Our target today is the oxidative damage protection protein from bacteria, or possibly one domain of it.

Target sequence: MATLKCSRCGQEREAVTNVAFYTGDVKDKLMANACQVCWDEWIKMQIMIINEYRLNLMDPKTDEFLNKQVLAFFNLDGGAKQASVDYVPPEGAE

The site has two sides. Two helices supply Ile43, Gln46, Ile47, Ile50 and Asn51 from one, and Pro60, Thr62, Asp63, Leu66 and Asn67 from the other. Loops add Asn18, Ala20, Phe21 and Tyr22, then Leu57, Met58 and Asp59. So the surface is largely greasy, with an exposed aromatic ring at Phe21 and a negative charge at Asp63.

The binder is a nanobody, a single antibody domain that reaches its target mainly through three loops, CDR1, CDR2 and CDR3.

Starting binder sequence: QVQLQESGGGLVQTGGSLRLSCKASGRTRWIFWTAWSRQAPGKQREFVASINNLDESTYYSGSVKGRFTVSRDNAKETVYLQMNDLKPEDSAVYYCAADYNYDLSPYSEDYAYWGRGTQVTVSS

This is the structural model for those sequences.
């Protein structure tokens, strides 16, 4: 399958083929910049984030938060913005 | 919050094929599991097949394994059940189900959201 230079690991690897849970501009960025190996790592991290922060998957703020986190994980969150400061996760069991 | 609409049911002869569709609407982004179950008259609803949206792994009951295939089209918010080599004992109302709980057992019937069902009738 197609390869790309992954924006996270910097290596030329097979591109991700399916970015479950993401659509629109975020999906387009991920499909263009993420390798499958790093995508598998993100999926593990996403599950941990959902569980550790007790994220409410019915809440649109969770969508915004995870969009920001995946873009940050792949170094796609751009220049001078402060993405992570706009959302304080609910108090969790940590 | 999730609405599920099944379609594609009908009357088919033994040995025939049908493809069922389950269209999801509403808060569909975080659906981790989608499944098909069926219920024949006078019987309890039984598991048929499931698909995990995280890795697209699929699971089947023993009675349909090798004949039925579940698949997902993420862009259309639709899960399909391809039913081949149909037998009279496959006649039932087929239900689509969905759940946000990533920890669901692959063979679970304990789903939060259910469709209205679509009738499949296999004649001799």
């Amino acid at each position: 399958m197609a390869t790309l230079k992954c924006s996270r690991c910097g290596q030329e690897r097979e591109a991700v083929t399916n970015v479950a849970f993401y659509t629109g501009d975020v999906k387009d960025k991920l499909m263009a910049n993420a390798c499958q190996v790093c995508w598998d790592e993100w999926i593990k991290m996403q599950i941990m984030i959902i569980n550790e922060y007790r994220l409410n998957l019915m809440d649109p703020k969770t969508d915004e938060f995870l969009n920001k986190q995946v873009l940050a994980f792949f170094n796609l969150d751009g220049g001078a913005k402060q993405a992570s400061v706009d959302y304080v996760p609910p108090e969790g069991a940590e | 919050q999730v609405q599920l609409q099944e379609s594609g049911g009908g009357l088919v002869q033994t040995g025939g094929s049908l493809r069922l569709s389950c269209k999801a609407s509403g808060r569909t982004r975080w659906i981790f599991w989608t499944a098909w179950s069926r219920q024949a008259p006078g019987k309890q609803r039984e598991f048929v097949a499931s698909i995990n949206n995280l890795d697209e792994s699929t699971y089947y009951s023993g009675s349909v394994k090798g004949r039925f295939t579940v698949s997902r089209d993420n862009a259309k918010e639709t899960v399909y059940l391809q039913m081949n080599d149909l037998k009279p004992e496959d006649s039932a109302v087929y239900y689509c189900a969905a759940d946000y709980n990533y920890d669901l057992s692959p063979y679970s019937e304990d789903y939060a959201y259910w469709g209205r069902g679509t009738q499949v009738t296999v004649s001799s």

Residues are counted straight along each chain, not by an antibody numbering scheme. All structures and binding outcomes here are computed by a prediction model, not measured, so real binding remains unknown. Each trial edits the best design so far, which I call the baseline.

## Trial 1: glutamate 56 to glycine

Against the baseline, glutamate 56 to glycine is predicted to leave the binder essentially unchanged, so the baseline stays as it is. Glu56 sits in CDR2 and hydrogen-bonds to the target's Asn18. Gly56 has no side chain to do that, and keeps no steady target contact. The inference is that this one polar contact, at the edge of a greasy site, contributes little.

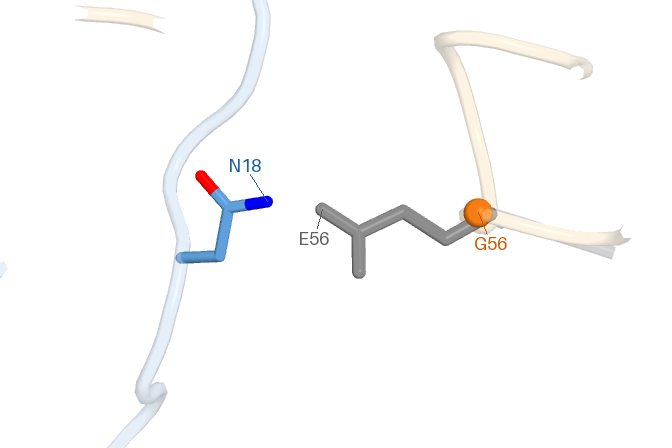
Glutamate 56 (gray) to glycine (orange), beside the target's Asn18 (blue). In every panel, a dashed line is a polar contact in that particular model; a bond that most other predictions lack is treated as absent in the text.

## Trial 2: glutamate 56 to arginine, tyrosine 100 to tryptophan

This pair of edits, within the binding region of the binder, is predicted to disfavor binding to the target, and the baseline stays. In the baseline, Glu56 bonds to Asn18, while Tyr100 in CDR3 rests against the target's Met58. The model places neither replacement reliably. Arg56 reverses a charge and Trp100 adds bulk; either might be the problem, and the trial can't separate them.

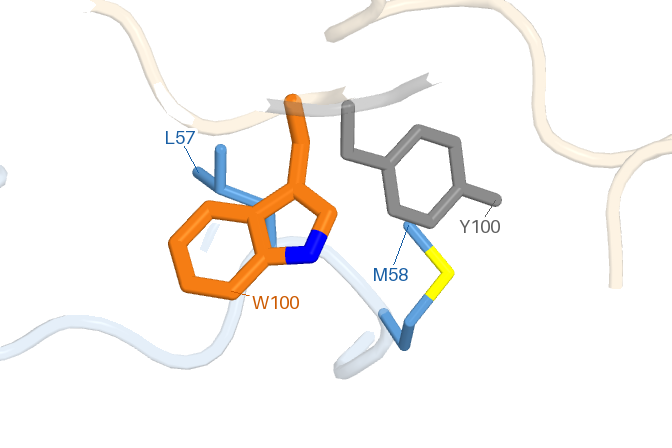
Tyrosine 100 to tryptophan, near the target's Leu57 and Met58.

## Trial 3: arginine 29 to serine, glutamate 56 to phenylalanine

Engagement of the target by this double variant is predicted to wane, and neither edit is kept. Arg29, in CDR1, is a busy residue: it touches the target's Phe21, Tyr22 and Asp63, forms a salt bridge with Asp63, and hydrogen-bonds to Asn67 and to the backbone of Phe21. Ser29 is short and uncharged, so losing that reach and charge is a likely factor. Phe56 changes too, though, and neither new side chain has a dependable position.

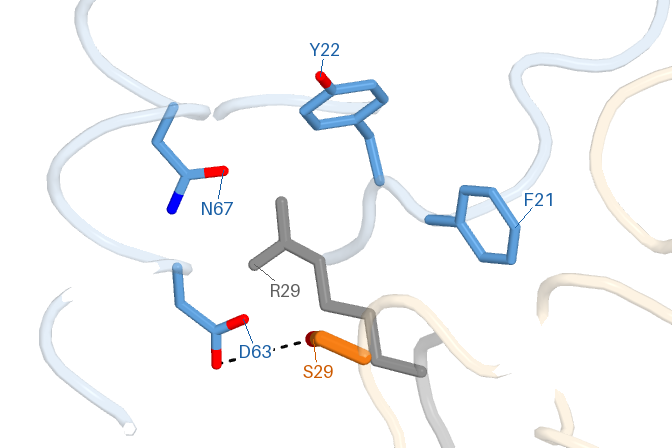
Arginine 29 to serine, near the target's Phe21, Tyr22, Asp63 and Asn67.

## Trial 4: arginine 27 to tyrosine

The binder with arginine 27 to tyrosine is predicted to bind the target less avidly than the baseline, which therefore stands. Arg27, also in CDR1, pairs its charge with Asp63, hydrogen-bonds to the backbone of Leu57 and lies against Met58. Tyr27 has no settled placement in the model. Here the edit is alone, so the position clearly matters to the prediction. The probable reason is charge: tyrosine can't form a salt bridge with Asp63.

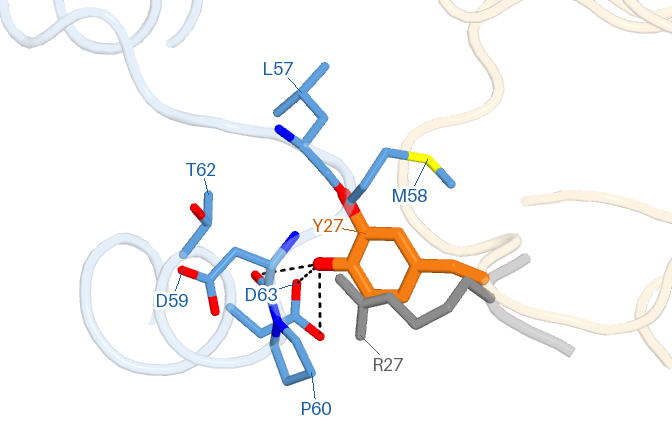
Arginine 27 to tyrosine, near the target's Leu57, Met58, Asp59, Pro60, Thr62 and Asp63.

## Trial 5: arginine 29 to tyrosine, glutamate 56 to aspartate

Following these two edits, the binder is predicted to bind the target more weakly, and the baseline is retained. Asp56 keeps the negative charge of Glu56 on a shorter side chain. Tyr29 keeps some size and polarity, but gives up the positive charge that faces Asp63. That loss may well weigh most, yet the edits arrive together, and the model is unsure where either side chain goes.

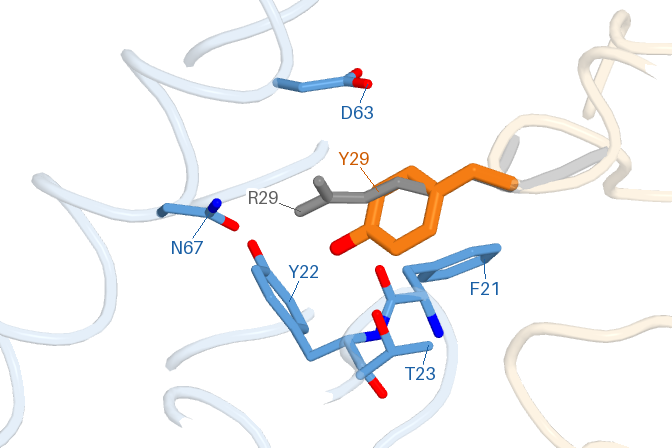
Arginine 29 to tyrosine, with the variant laid onto the earlier design's pose, near the target's Phe21, Tyr22, Thr23, Asp63 and Asn67.

## Trial 6: arginine 29 to tryptophan

The variant arginine 29 to tryptophan is annotated, by prediction, as affinity-lowering, and it isn't carried forward. This time position 29 changes alone. Arg29's salt bridge to Asp63, its hydrogen bonds and its contacts with Phe21 and Tyr22 give way to a large ring that the model can't position with confidence. Aromatic bulk might suit Phe21, but it presumably doesn't make up for the missing charge.

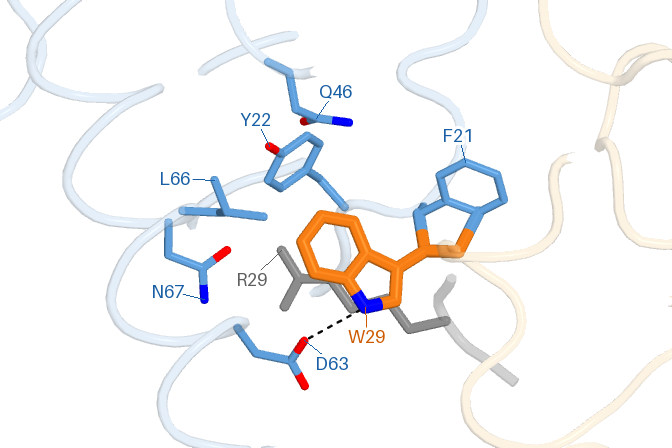
Arginine 29 to tryptophan, near the target's Phe21, Tyr22, Gln46, Asp63, Leu66 and Asn67.

## Trial 7: leucine 54 to serine

Against the baseline, leucine 54 to serine is predicted to leave a better binder, and it becomes the new baseline. Leu54, in CDR2, touches the target's Phe21 and Ile43. Ser54 keeps Phe21 and loses Ile43, while the binder's Phe32 gains contact with Ile47. Perhaps the smaller side chain lets its neighbor settle more favorably; the contacts alone don't prove it.

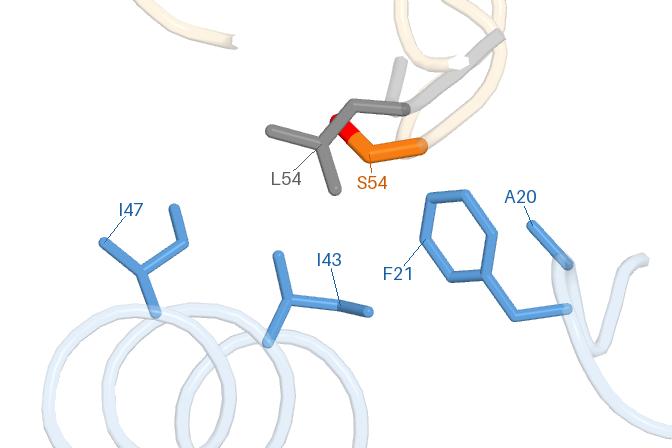
Leucine 54 to serine, near the target's Ala20, Phe21, Ile43 and Ile47.

## Trial 8: tyrosine 102 to arginine

Tyrosine 102 to arginine, within the binding region of the binder, is predicted to disfavor binding strongly, and the baseline holds. Tyr102, in CDR3, lies against Ile47 and Asn51 and hydrogen-bonds to Asn51. Its ring suits the greasy neighbor and its hydroxyl the polar one. Arg102 has no trustworthy position, and a charged group is probably a poor match for Ile47.

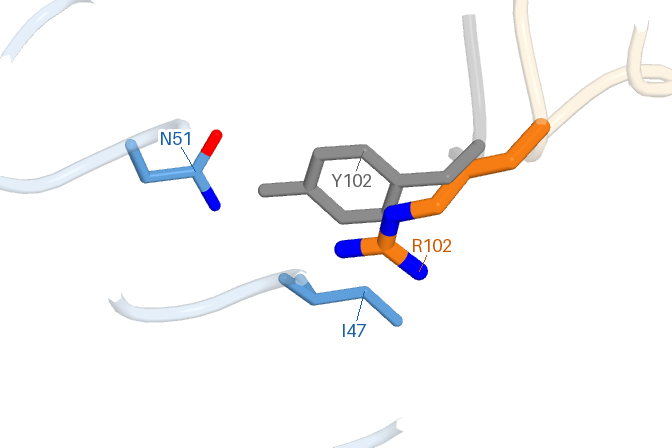
Tyrosine 102 to arginine, near the target's Ile47 and Asn51.

## Trial 9: phenylalanine 32 to proline

Engagement of the target by the phenylalanine 32 to proline variant is predicted to wane sharply, so the edit is dropped. Phe32, in CDR1, contacts Phe21 and Ile47 in the current baseline. Pro32 is smaller, has no aromatic ring and stiffens the backbone, and the model doesn't find it a clear place. Loss of the aromatic surface is a reasonable explanation.

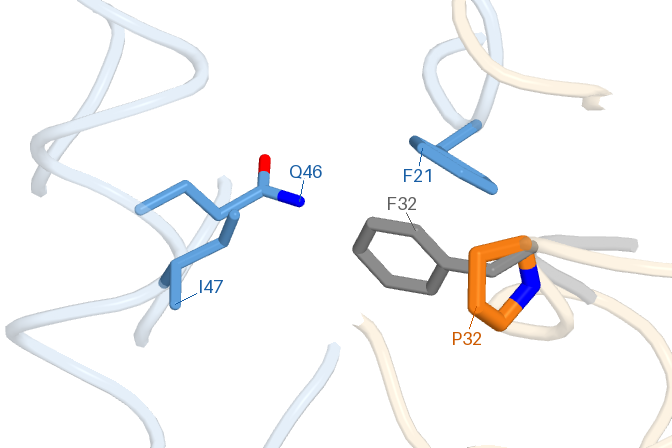
Phenylalanine 32 to proline, near the target's Phe21, Gln46 and Ile47.

## Trial 10: arginine 29 to lysine, tyrosine 102 to phenylalanine

The binder with these two edits is predicted to bind the target far less avidly than the baseline, which remains in place. Both changes look conservative. Lys29 keeps the positive charge but has fewer groups for hydrogen bonding than Arg29, which bonds to Asn67 and the backbone of Phe21. Phe102 keeps the ring but lacks the hydroxyl, and so can't repeat Tyr102's side-chain bond to Asn51. Lost polar contacts may explain the drop, but the share of each edit is unknown, and both new side chains are poorly resolved.

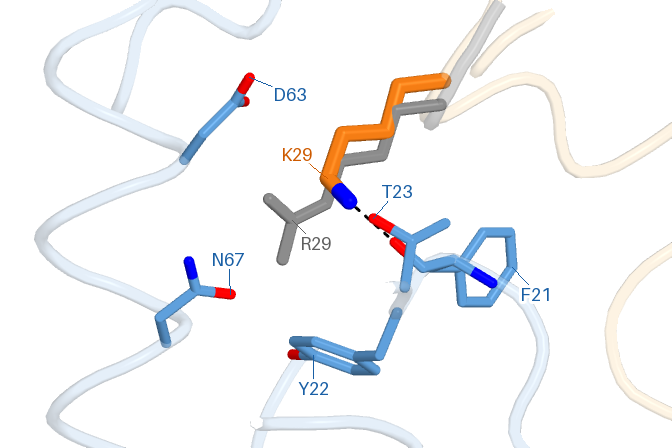
Arginine 29 to lysine, near the target's Phe21, Tyr22, Thr23, Asp63 and Asn67.

## Trial 11: arginine 29 to phenylalanine, phenylalanine 32 to tryptophan

Following this pair, the binder is predicted to bind the target much more weakly, and the baseline is unchanged. Phe29 has no charge for Asp63 and no way to hydrogen-bond to Asn67. Trp32 stays aromatic but is larger than the Phe32 that touches Phe21 and Ile47. The missing charge at 29 is the likelier culprit, given the earlier tryptophan edit there, but Trp32 can't be cleared. Neither residue is placed convincingly.

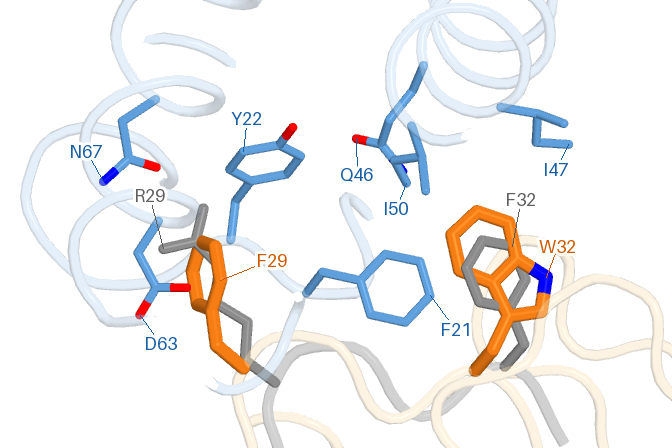
Arginine 29 to phenylalanine and phenylalanine 32 to tryptophan, near the target's Phe21, Tyr22, Gln46, Ile47, Ile50, Asp63 and Asn67.

## Trial 12: arginine 29 to aspartate, glutamate 56 to aspartate

This double variant is annotated, by prediction, as strongly affinity-lowering, and the baseline carries on without it. Asp29 puts a negative charge where a positive one faced the target's Asp63, so repulsion is a natural inference. Asp56 replaces a Glu56 that contacts and hydrogen-bonds to Asn18. The model locates neither aspartate with confidence, and the trial doesn't divide the effect between them.

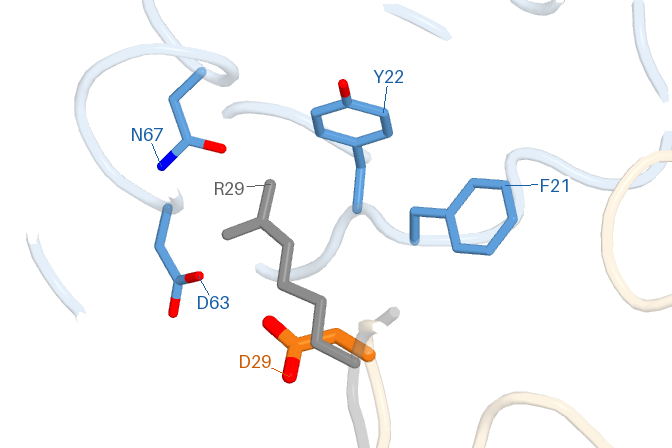
Arginine 29 to aspartate, with the variant laid onto the earlier design's pose, near the target's Phe21, Tyr22, Asp63 and Asn67.

## Trial 13: glutamate 56 to glycine, tyrosine 100 to arginine

Against the baseline, these two edits together are predicted to leave a better binder, and both enter the new baseline. Gly56 gives up the contact with Asn18. Arg100 touches the same Leu57 and Met58 that Tyr100 did, and Phe32 loses Ile47. The listed contacts therefore don't account for the gain. Glycine 56 was neutral by itself in the starting design, which hints at Arg100 without proving it.

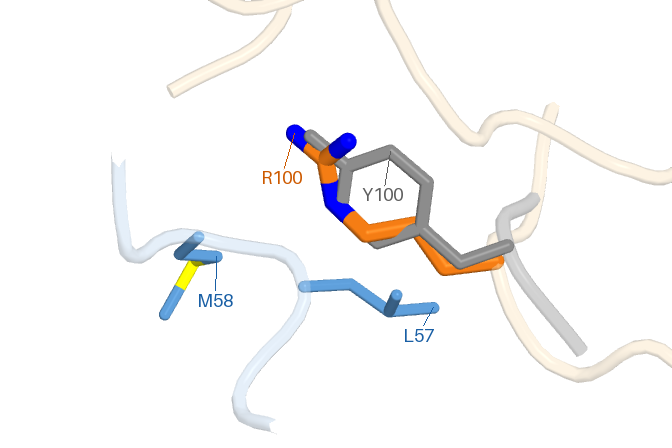
Tyrosine 100 to arginine, near the target's Leu57 and Met58.

## Trial 14: tryptophan 30 to serine, serine 54 to aspartate

This pair, within the binding region of the binder, is predicted to disfavor binding by a wide margin, and the baseline stays. Trp30, in CDR1, spans Phe21, Tyr22, Gln46, Leu57 and Leu66, and hydrogen-bonds to Asp63. Ser30 is far too small to cover that greasy surface, which probably costs a good deal. Asp54 also brings a charge next to Phe21, so the blame may be shared. Both positions become uncertain in the model.

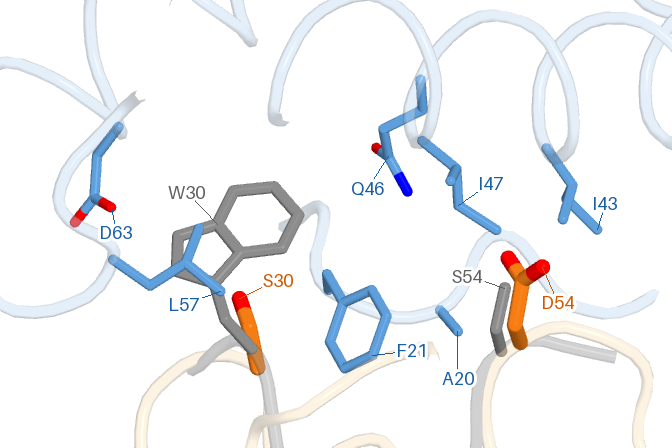
Tryptophan 30 to serine and serine 54 to aspartate, with the variant laid onto the earlier design's pose, near the target's Ala20, Phe21, Ile43, Gln46, Ile47, Leu57 and Asp63.

## Trial 15: asparagine 53 to aspartate, serine 54 to leucine

Engagement of the target by this double variant is predicted to wane severely, and neither edit is adopted. Asn53, in CDR2, rests on Phe21; Asp53 only grazes Phe21 and Ala20. Leu54 touches Phe21, Ile43 and Ile47, and Phe32 regains Ile47. More greasy contact, then, doesn't bring a better prediction. A charge against Phe21 is a plausible cost, though the return of leucine may contribute.

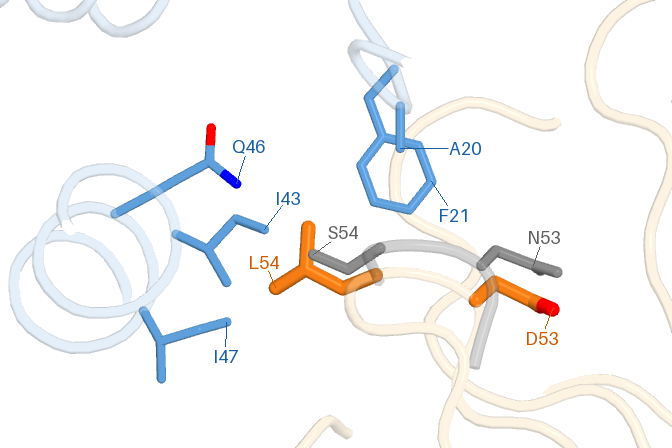
Asparagine 53 to aspartate and serine 54 to leucine, near the target's Ala20, Phe21, Ile43, Gln46 and Ile47.

## Trial 16: asparagine 53 to methionine, tyrosine 113 to arginine

The binder with these two edits is predicted to bind the target more avidly than the baseline, and it takes over that role. Met53 still rests on Phe21, now with a greasier side chain, which plausibly suits the ring better. Tyr113, in CDR3, had only a marginal contact with Met58, and Arg113 has no steady one. Elsewhere, the binder's Asn74, in the framework, gains a hydrogen bond to the backbone of Ala20. The two edits aren't separated.

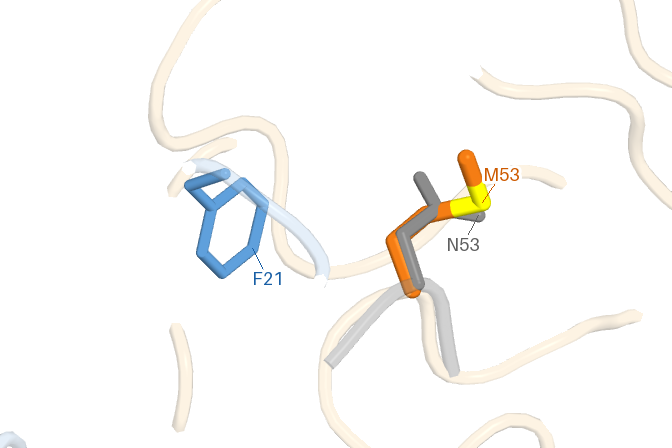
Asparagine 53 to methionine, beside the target's Phe21.

## Trial 17: methionine 53 to tyrosine

Following methionine 53 to tyrosine, the binder is predicted to bind the target far more weakly, so Met53 stays in the baseline. Tyr53 still touches Phe21. What disappears lies around it: Phe32 loses Ile50 and Leu57, and Asn74 loses its bond to the backbone of Ala20. A plausible reading is that the bulkier, rigid ring disturbs its neighbors.

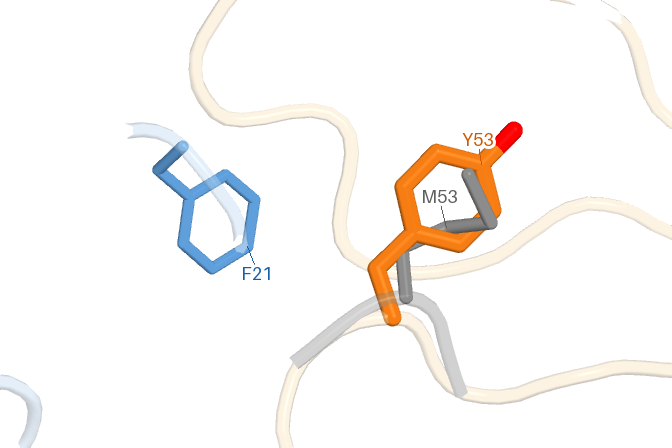
Methionine 53 to tyrosine, beside the target's Phe21.

## Trial 18: arginine 29 to tryptophan, isoleucine 31 to valine

This double variant is annotated, by prediction, as markedly affinity-lowering, and the baseline is kept. Trp29 again removes the charge facing Asp63. Ile31, in CDR1, makes only slight contact with Phe21, and valine is just a little smaller. Trp29 was already unfavorable alone in the starting design, so it probably contributes here, but the effect of Val31 isn't isolated. The model has no firm placement for either.

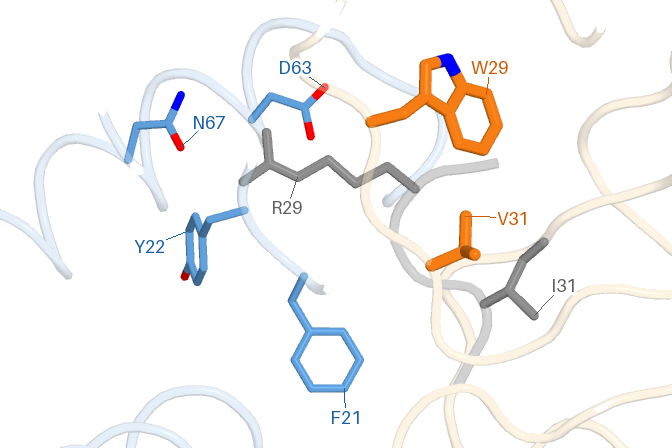
Arginine 29 to tryptophan and isoleucine 31 to valine, near the target's Phe21, Tyr22, Asp63 and Asn67.

## Trial 19: phenylalanine 32 to isoleucine, tyrosine 102 to valine

Against the baseline, this pair is predicted to leave a much poorer binder, and neither edit is kept. Phe32 now covers Phe21, Ile50 and Leu57, and Tyr102 touches Ile47. Ile32 and Val102 are both greasy, but neither is aromatic, and neither is confidently placed. Losing two rings at once is the likely cost, with no way to weigh one against the other.

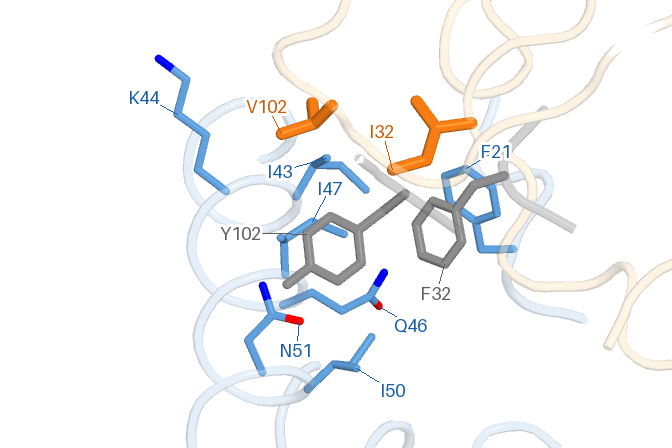
Phenylalanine 32 to isoleucine and tyrosine 102 to valine, near the target's Phe21, Ile43, Lys44, Gln46, Ile47, Ile50 and Asn51.

## Where the design ends up

The overall best is the design from trial 16. It differs from the start by methionine 53, serine 54, glycine 56, arginine 100 and arginine 113. It is predicted to bind far better than the starting design, and the model is moderately confident in its interface.

Final binder sequence: QVQLQESGGGLVQTGGSLRLSCKASGRTRWIFWTAWSRQAPGKQREFVASINMSDGSTYYSGSVKGRFTVSRDNAKETVYLQMNDLKPEDSAVYYCAADRNYDLSPYSEDYARWGRGTQVTVSS

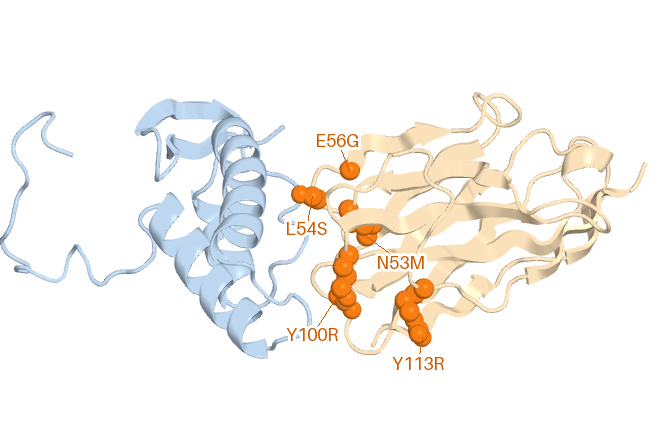
The whole final complex, with the target in pale blue, the binder in pale orange, and the side chains that differ from the start as orange spheres.

## What this target wants from a binder

The predictions favor a CDR1 that combines charge with aromatic surface. Position 27 wants arginine, facing Asp63 and Leu57; tyrosine is worse there. Position 29 also wants arginine. Tryptophan alone is worse, and every other replacement fares badly in company, even lysine, so charge alone may not be enough. Position 30 appears to want a broad aromatic such as tryptophan, though serine was tried only alongside another edit. Position 32 wants phenylalanine: proline alone is much worse, and tryptophan and isoleucine fail in pairs.

In CDR2, the predictions favor a flexible, greasy methionine at 53 over a bulky tyrosine, with the gain from asparagine still shared with Arg113. At 54 they favor small serine over leucine. Position 56 tolerates glycine, so its bond to Asn18 looks dispensable.

In CDR3, tyrosine at 102 appears to suit Ile47 and Asn51, and arginine there is much worse. At 100, by contrast, arginine sits well in a winning pair beside Leu57 and Met58.

What to avoid, on these predictions, is losing the positive charges near Asp63, trimming the aromatic residues, or crowding Phe21 from CDR2. Negative charge at 29, 53 or 54 also looks unwise, though each case came with a second edit. And counting contacts isn't enough: some of the better predictions here come with fewer of them.